# A nanobody against a DRBM domain-containing protein

The starting design was a nanobody (VHH) modelled against a DRBM domain-containing protein from fabids, with its CDR1 and CDR2 loops resting on a largely helical surface.

Target sequence: MTSFLCLLPQVLFNVKHVSQSNIVELDGACYDNNWILPTYRVSPSDGGFQADVTVKGMEFECSSVGGLCSNPREARESAAAQVLAKLRSMAGQA

Starting nanobody: QVQLQESGGGLVQAGGSLRLSCAASGSISIFAPYGWYRQAPGKEREFVAGILFLGSTDYADSVKGRFTISRDNAKNTVYLQMNSLKPEDTAVYYCAVRTGGRGPPRLSLASGYNYWGQGTQVTVSS

This is the structural model for those sequences.
Amino acid sequence: MTSFLCLLPQVLFNVKHVSQSNIVELDGACYDNNWILPTYRVSPSDGGFQADVTVKGMEFECSSVGGLCSNPREARESAAAQVLAKLRSMAGQA
Amino acid sequence: QVQLQESGGGLVQAGGSLRLSCAASGSISIFAPYGWYRQAPGKEREFVAGILFLGSTDYADSVKGRFTISRDNAKNTVYLQMNSLKPEDTAVYYCAVRTGGRGPPRLSLASGYNYWGQGTQVTVSS
């Protein structure tokens, strides 16, 4: 596990403490809310991988970019964590 | 460990209104969908209304236009506003939630909910 490659400040904290998959949690949220399942795009970046993720609901669309990670799965997990944080913020205002 | 507690039931005249509340506590995802179900004596439990995380809703045809489900995520509470009540609305009303696992394929599928409240009686007199 190369937690250094997920060193964007918010992402490093989350990677070290994740005991469950953010990808799975985000899929569950989309499924339970009848949203389109998340769309991920993974790109090589600076000797590692970085992903973006887009979630579309009925009245919103949001995207986030995750941290630089050593492999594509970690990159998708990082991006999912960022979108989940946005969704949690939206729920607190709704 | 999840607990759901309904309140707000009671006796009301036909044409009246009641507001039910469902307070949720324990390890609950804020993304979790909620539902209201009801069961009259001698009848099967039936779907009343359901609500998703950001407010998308579904209703049984028999209550559309009269009942409104809503949620307050800050309080972990779901509400059922019941207007224009009829004697056939008399039932025990149950709150349900799906959390911590595979979600239901639709809000009206009772087996998709893994936690249920004890119920609150609503009685509508003629």

Residues are numbered sequentially along each chain, without an antibody numbering scheme. All structures and binding changes came from a computational model that evaluated predicted interfaces, and none was measured.

In CDR1, I30 lay against target R88, P33 against target D32, and F31 among target E25, A29, L84, L87 and R88. In CDR2, L52 met target N33, while F53 touched target N33, W35, L87 and A91 and made a backbone hydrogen bond with N33. L54 reached target W35, F60 and M90. Framework residue N73 hydrogen-bonded to the backbone of target A91. This design was the first running best.

## CDR1 and the neighboring loops

The first mutant combined F to D at position 31, S to M at 56 and G to Y at 103, and was predicted to bind worse. The model could not place it reliably, so its new contacts were unknown. Binder S56 had held no stable contact, and G103 had only grazed target Y31 and D32. Putting a carboxylate where F31 had met the target's leucines was a plausible cause, though it was not tested alone.

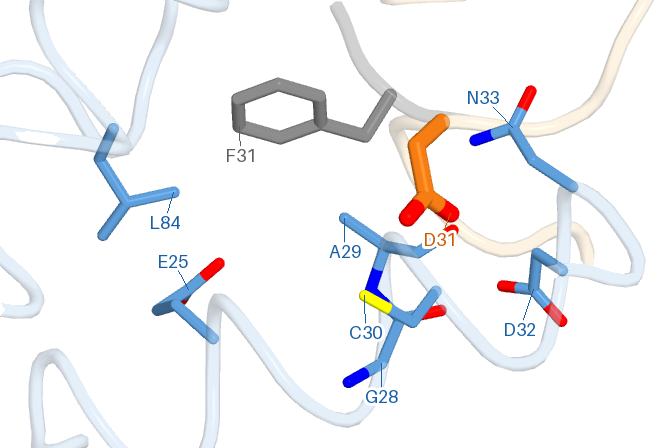
F to D at position 31 near target E25, A29 and L84, with the old side chain gray, the new one orange and target residues blue. The close-ups each come from a single predicted structure, whose polar contacts are dashed; the description keeps to bonds found in a majority of the models.

With I to F at position 30 and F to R at 53, the modelled interaction got weaker. No dependable binding mode emerged. Arginine may have suited the nonpolar surface of target W35, L87 and A91 poorly, or a ring at 30 may have crowded target R88.

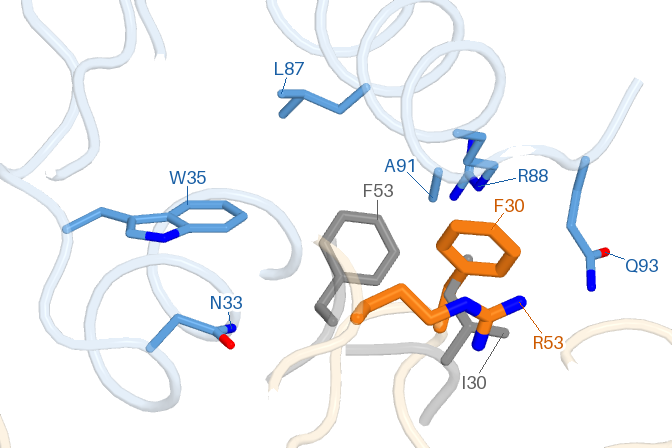
F to R at position 53 and I to F at 30, with target W35, L87, R88 and A91.

Changing P to Y at position 33 and P to I at 105 was predicted to be deleterious. Binder P33 had rested on target D32, and P105 had brushed target Y31. Proline restricts the backbone, so losing both could have altered the loops, but the mutant's placement was too uncertain to tell.

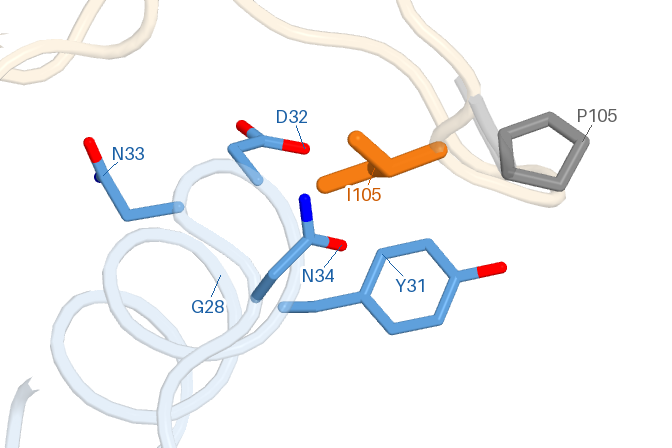
P to I at position 105, laid onto the earlier design's pose near target Y31, D32 and N34.

The next mutant carried F to Y at position 31, P to D at 33 and F to Y at 53, and the modelled interface deteriorated. Its orientation was unresolved. The tyrosines added hydroxyls at largely nonpolar sites, and the aspartate put a negative charge where proline had touched target D32. Any of these could have contributed.

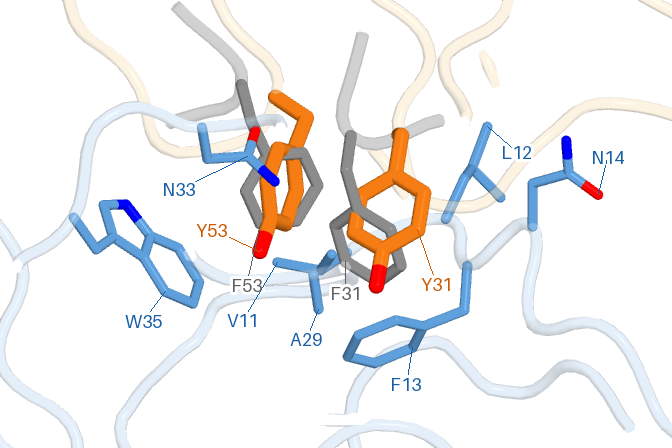
F to Y at positions 31 and 53, with target A29, N33 and W35 among the residues drawn.

L to I at position 52, together with P to K at 105, was predicted to be harmful. Again the model found no convincing arrangement. Isoleucine branches closer to the backbone than leucine and might have fitted differently against target N33, although the lysine could also have been responsible.

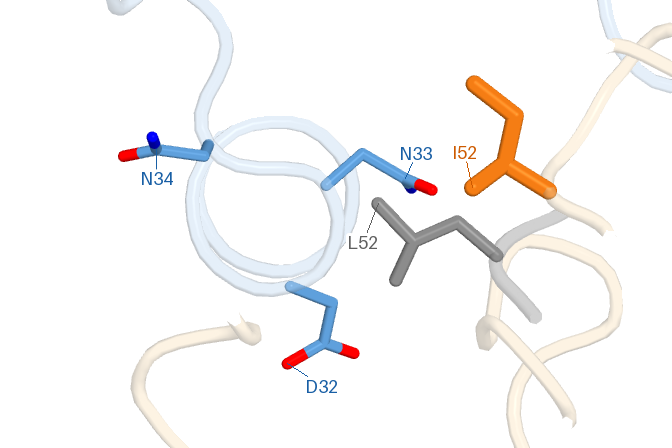
L to I at position 52 beside target D32, N33 and N34.

Mutating F to I at position 31 and L to I at 54 was predicted to be neutral, and the running best stayed unchanged. Binder I31 kept target A29, L87 and R88, gave up E25 and L84, and gained W35 and a backbone hydrogen bond with N33. I54 retained the leucine's partners. Elsewhere, binder S29 replaced I30 against target R88, P105 reached target N34, and F53 lost target A91. Gains and losses apparently balanced, suggesting that these sites tolerated other sizeable hydrophobic residues.

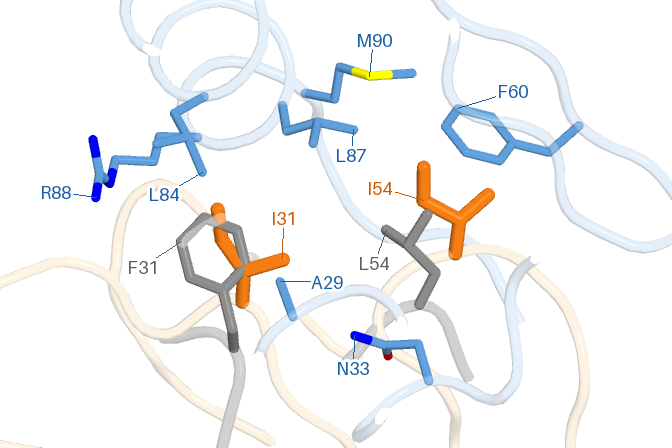
F to I at position 31 and L to I at 54, with target A29, F60, L87, R88 and M90.

A mutant with F to V at position 31 and L to N at 52 was predicted to bind worse. It had no trustworthy pose. Valine may have been too small to span the helical surface under F31, while asparagine made position 52 polar beside target N33. The two effects could not be separated.

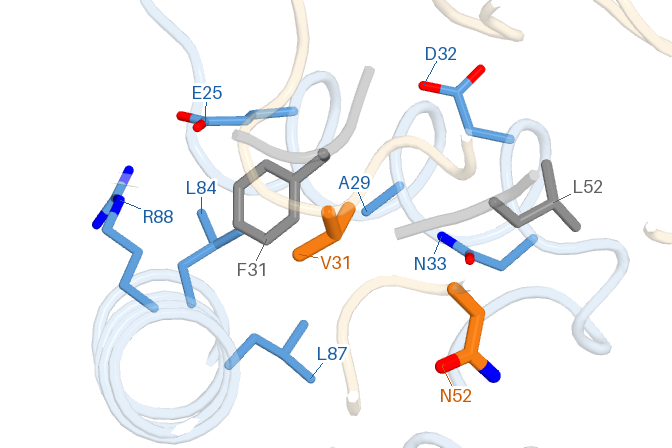
F to V at position 31 and L to N at 52, with target A29, N33, L84 and L87.

## CDR2 and CDR3 around target D32 and W35

With L to F at position 54 and S to P at 56, the modelled interface improved, and this mutant became the running best. Binder F54 kept target W35, F60 and M90 and added L87, although F31 lost target E25. A larger ring plausibly covered this aromatic and aliphatic patch more fully. P56, like the serine, made no lasting contact, but it may have contributed by stiffening CDR2.

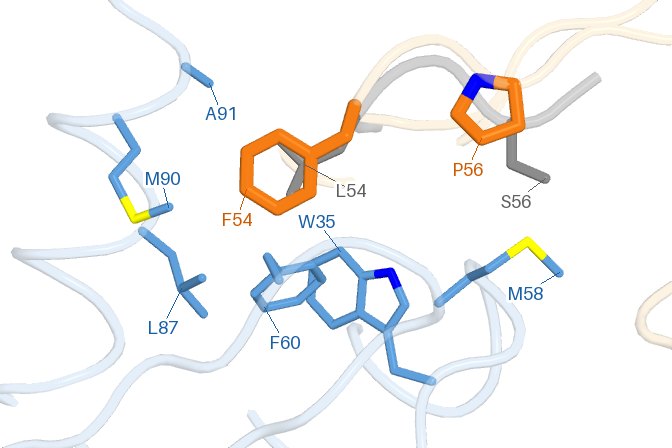
L to F at position 54 and S to P at 56, with target W35, F60, L87 and M90.

Combining L to Q at position 52, T to W at 99 and G to V at 101 made the modelled interaction weaker. In the running best, L52 only skimmed target D32, N33 and N34, T99 grazed D32, and the G101 backbone hydrogen-bonded to D32. The mutant could not be positioned with confidence. Extra bulk in CDR3 may have disturbed its approach to D32, or glutamine may have been unsuitable at 52.

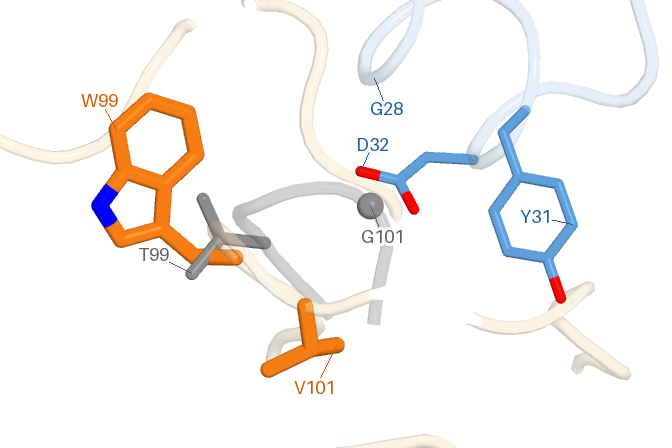
G to V at position 101 and T to W at 99, laid onto the earlier design's pose near target Y31 and D32.

R to K at position 98 with P to V at 105 was predicted to be beneficial, and both mutations joined the running best. Binder R98 had hydrogen-bonded to the backbone of target D32, whereas K98 formed a salt bridge with its carboxylate. P105 had touched target N34, while V105 lay against D32 and made a backbone hydrogen bond with N34. Unlike proline, valine has a backbone NH available for bonding. Together these contacts seemed to outweigh the loss of G101's hydrogen bond to D32.

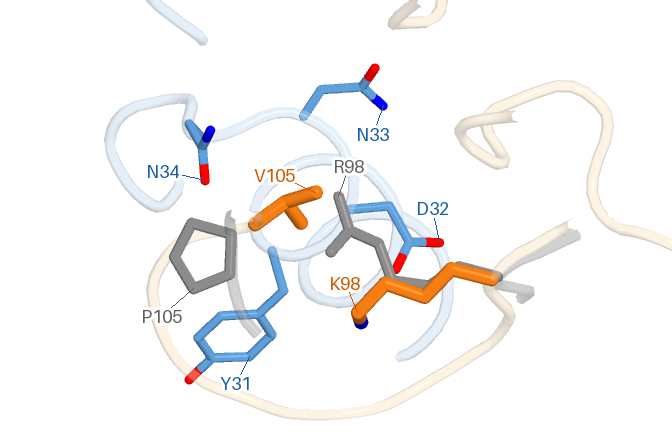
P to V at position 105 and R to K at 98, with target D32, N33 and N34.

## The CDR1 and CDR2 residues facing target D32 and N33

On its own, P to H at position 33 was predicted to be strongly deleterious. The proline had sat against target D32, and the histidine mutant had no reliable placement. Since the tyrosine and aspartate mutants had also fared poorly, proline's compact shape or backbone constraint probably mattered here.

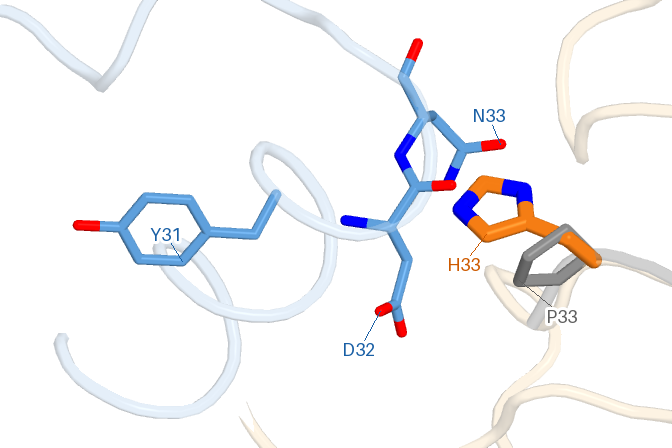
P to H at position 33, laid onto the earlier design's pose beside target Y31, D32 and N33.

When L to I at position 52 was made alone, the modelled interface deteriorated sharply. The model no longer settled on a binding mode. Leucine's modest contact with target N33 did not explain so large an effect. As the two residues are equal in size and similarly hydrophobic, side-chain shape was the likely issue.

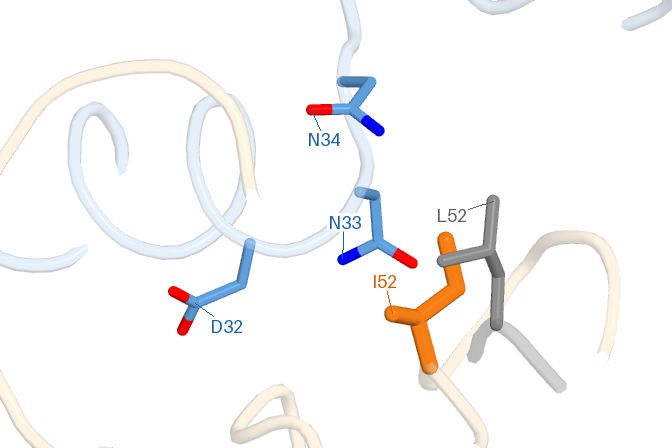
L to I at position 52, with target D32, N33 and N34.

The mutant with I to T at position 30, F to K at 31 and L to F at 52 was predicted to bind much worse. Binder I30 had only brushed target R88, but F31 had covered target A29, L84 and L87 and made a backbone hydrogen bond with N33. The new contacts could not be determined. Both a charge on that nonpolar surface and another replacement of L52 were plausible liabilities.

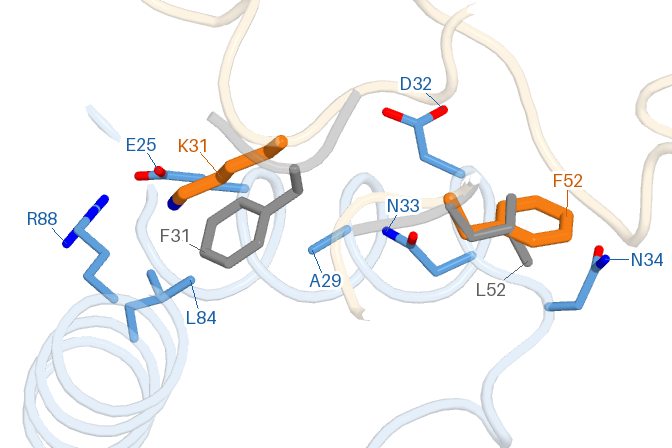
F to K at position 31 and L to F at 52, laid onto the earlier design's pose near target A29, N33 and L84.

## CDR3 and CDR2 along target Y31 to W35

R to L at position 102 left the modelled interaction about as strong as before and was not carried forward. Leucine settled against target Y31, which arginine had only grazed, but binder L52 lost its contact with target N33. One contact may simply have offset the other.

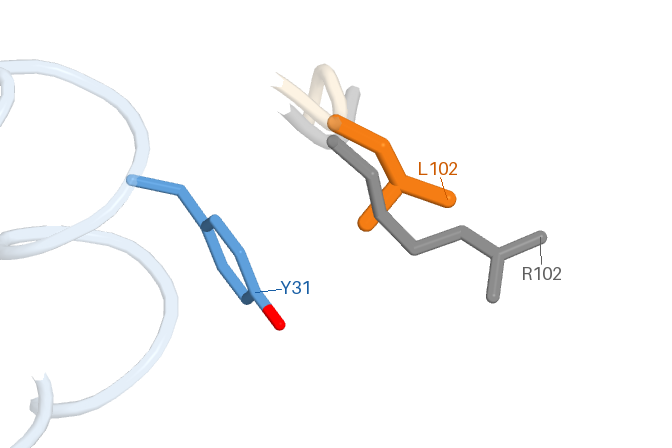
R to L at position 102 beside target Y31.

Changing F to I at position 53 made the modelled interaction stronger, giving a new running best. Isoleucine preserved the contacts with target W35 and A91 and the backbone hydrogen bond with N33, and it also nestled against N33. Binder I30 now reached target A91, and N73 regained its hydrogen bond to that residue's backbone. The smaller hydrophobic side chain may have let the neighboring loops sit closer.

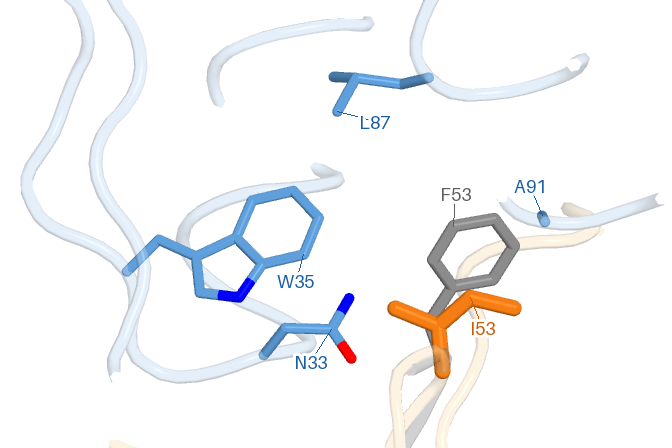
F to I at position 53 among target N33, W35, L87 and A91.

G to R at position 100 was predicted to be neutral, so the running best kept its glycine. Both residues made only glancing contact with target D32. No salt bridge appeared, illustrating that opposite charges near each other need not pair.

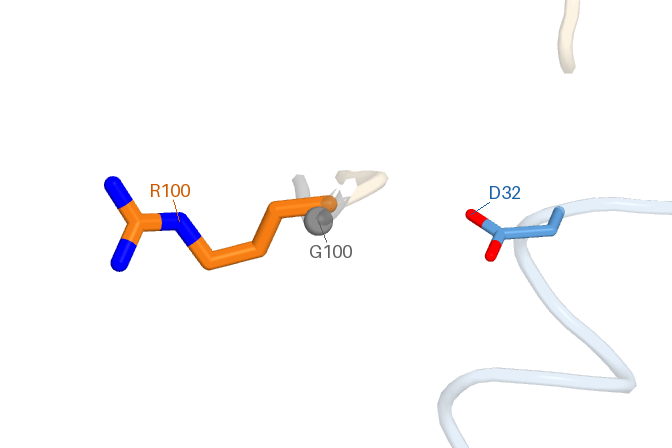
G to R at position 100 near target D32.

A to S at position 32, R to F at 102 and G to P at 103 were together predicted to be helpful, and all entered the running best. Binder S32 still only grazed target D32, and P103 only grazed target Y31. F102 lay against Y31, as arginine had in the preceding running best. The gains came elsewhere: binder F31 reached target W35, P104 met target Y31, and V105 formed a backbone-to-backbone hydrogen bond with Y31. Proline may have organized CDR3 while phenylalanine suited the tyrosine ring, but no single mutation could be credited.

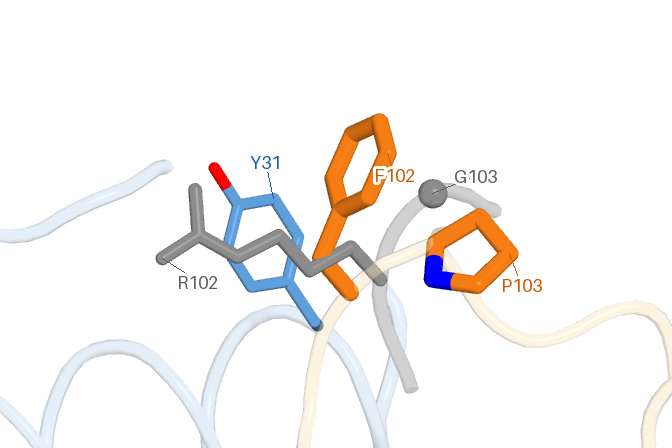
R to F at position 102 and G to P at 103 beside target Y31.

## The complete interface

That mutant was the best overall, with a confidently modelled interface, and was predicted to bind much better than the starting design. It carried the new residues S32, I53, F54, P56, K98, F102, P103 and V105.

Final nanobody: QVQLQESGGGLVQAGGSLRLSCAASGSISIFSPYGWYRQAPGKEREFVAGILIFGPTDYADSVKGRFTISRDNAKNTVYLQMNSLKPEDTAVYYCAVKTGGFPPVRLSLASGYNYWGQGTQVTVSS

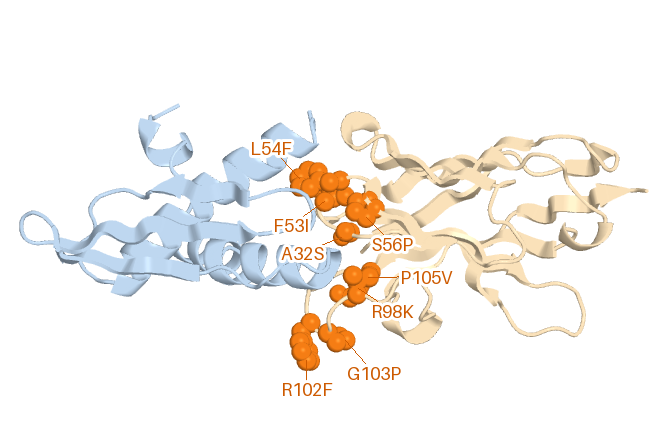
The final complex, with the target pale blue, the binder pale orange and side chains that differ from the start shown as orange spheres.

The predictions favored hydrophobic coverage of the target's helices and adjoining loops. Binder position 31 suited phenylalanine against target A29, W35, L84, L87 and R88, with isoleucine tolerated in a paired mutation. Position 53 preferred isoleucine to phenylalanine beside target N33, W35 and A91. Phenylalanine at 54, introduced with P56, covered target W35, F60, L87 and M90, while I30 and N73 engaged target A91.

Along target Y31 to N33, the favored design used lysine at 98 to pair with D32, phenylalanine at 102 and proline at 104 against Y31, and valine at 105 for side-chain contact and backbone hydrogen bonding.

Above all, the predictions favored keeping binder P33 and L52, where even single substitutions were strongly harmful. They also argued against charged residues at 31 and 53 and valine at 31, although those appeared only alongside other mutations.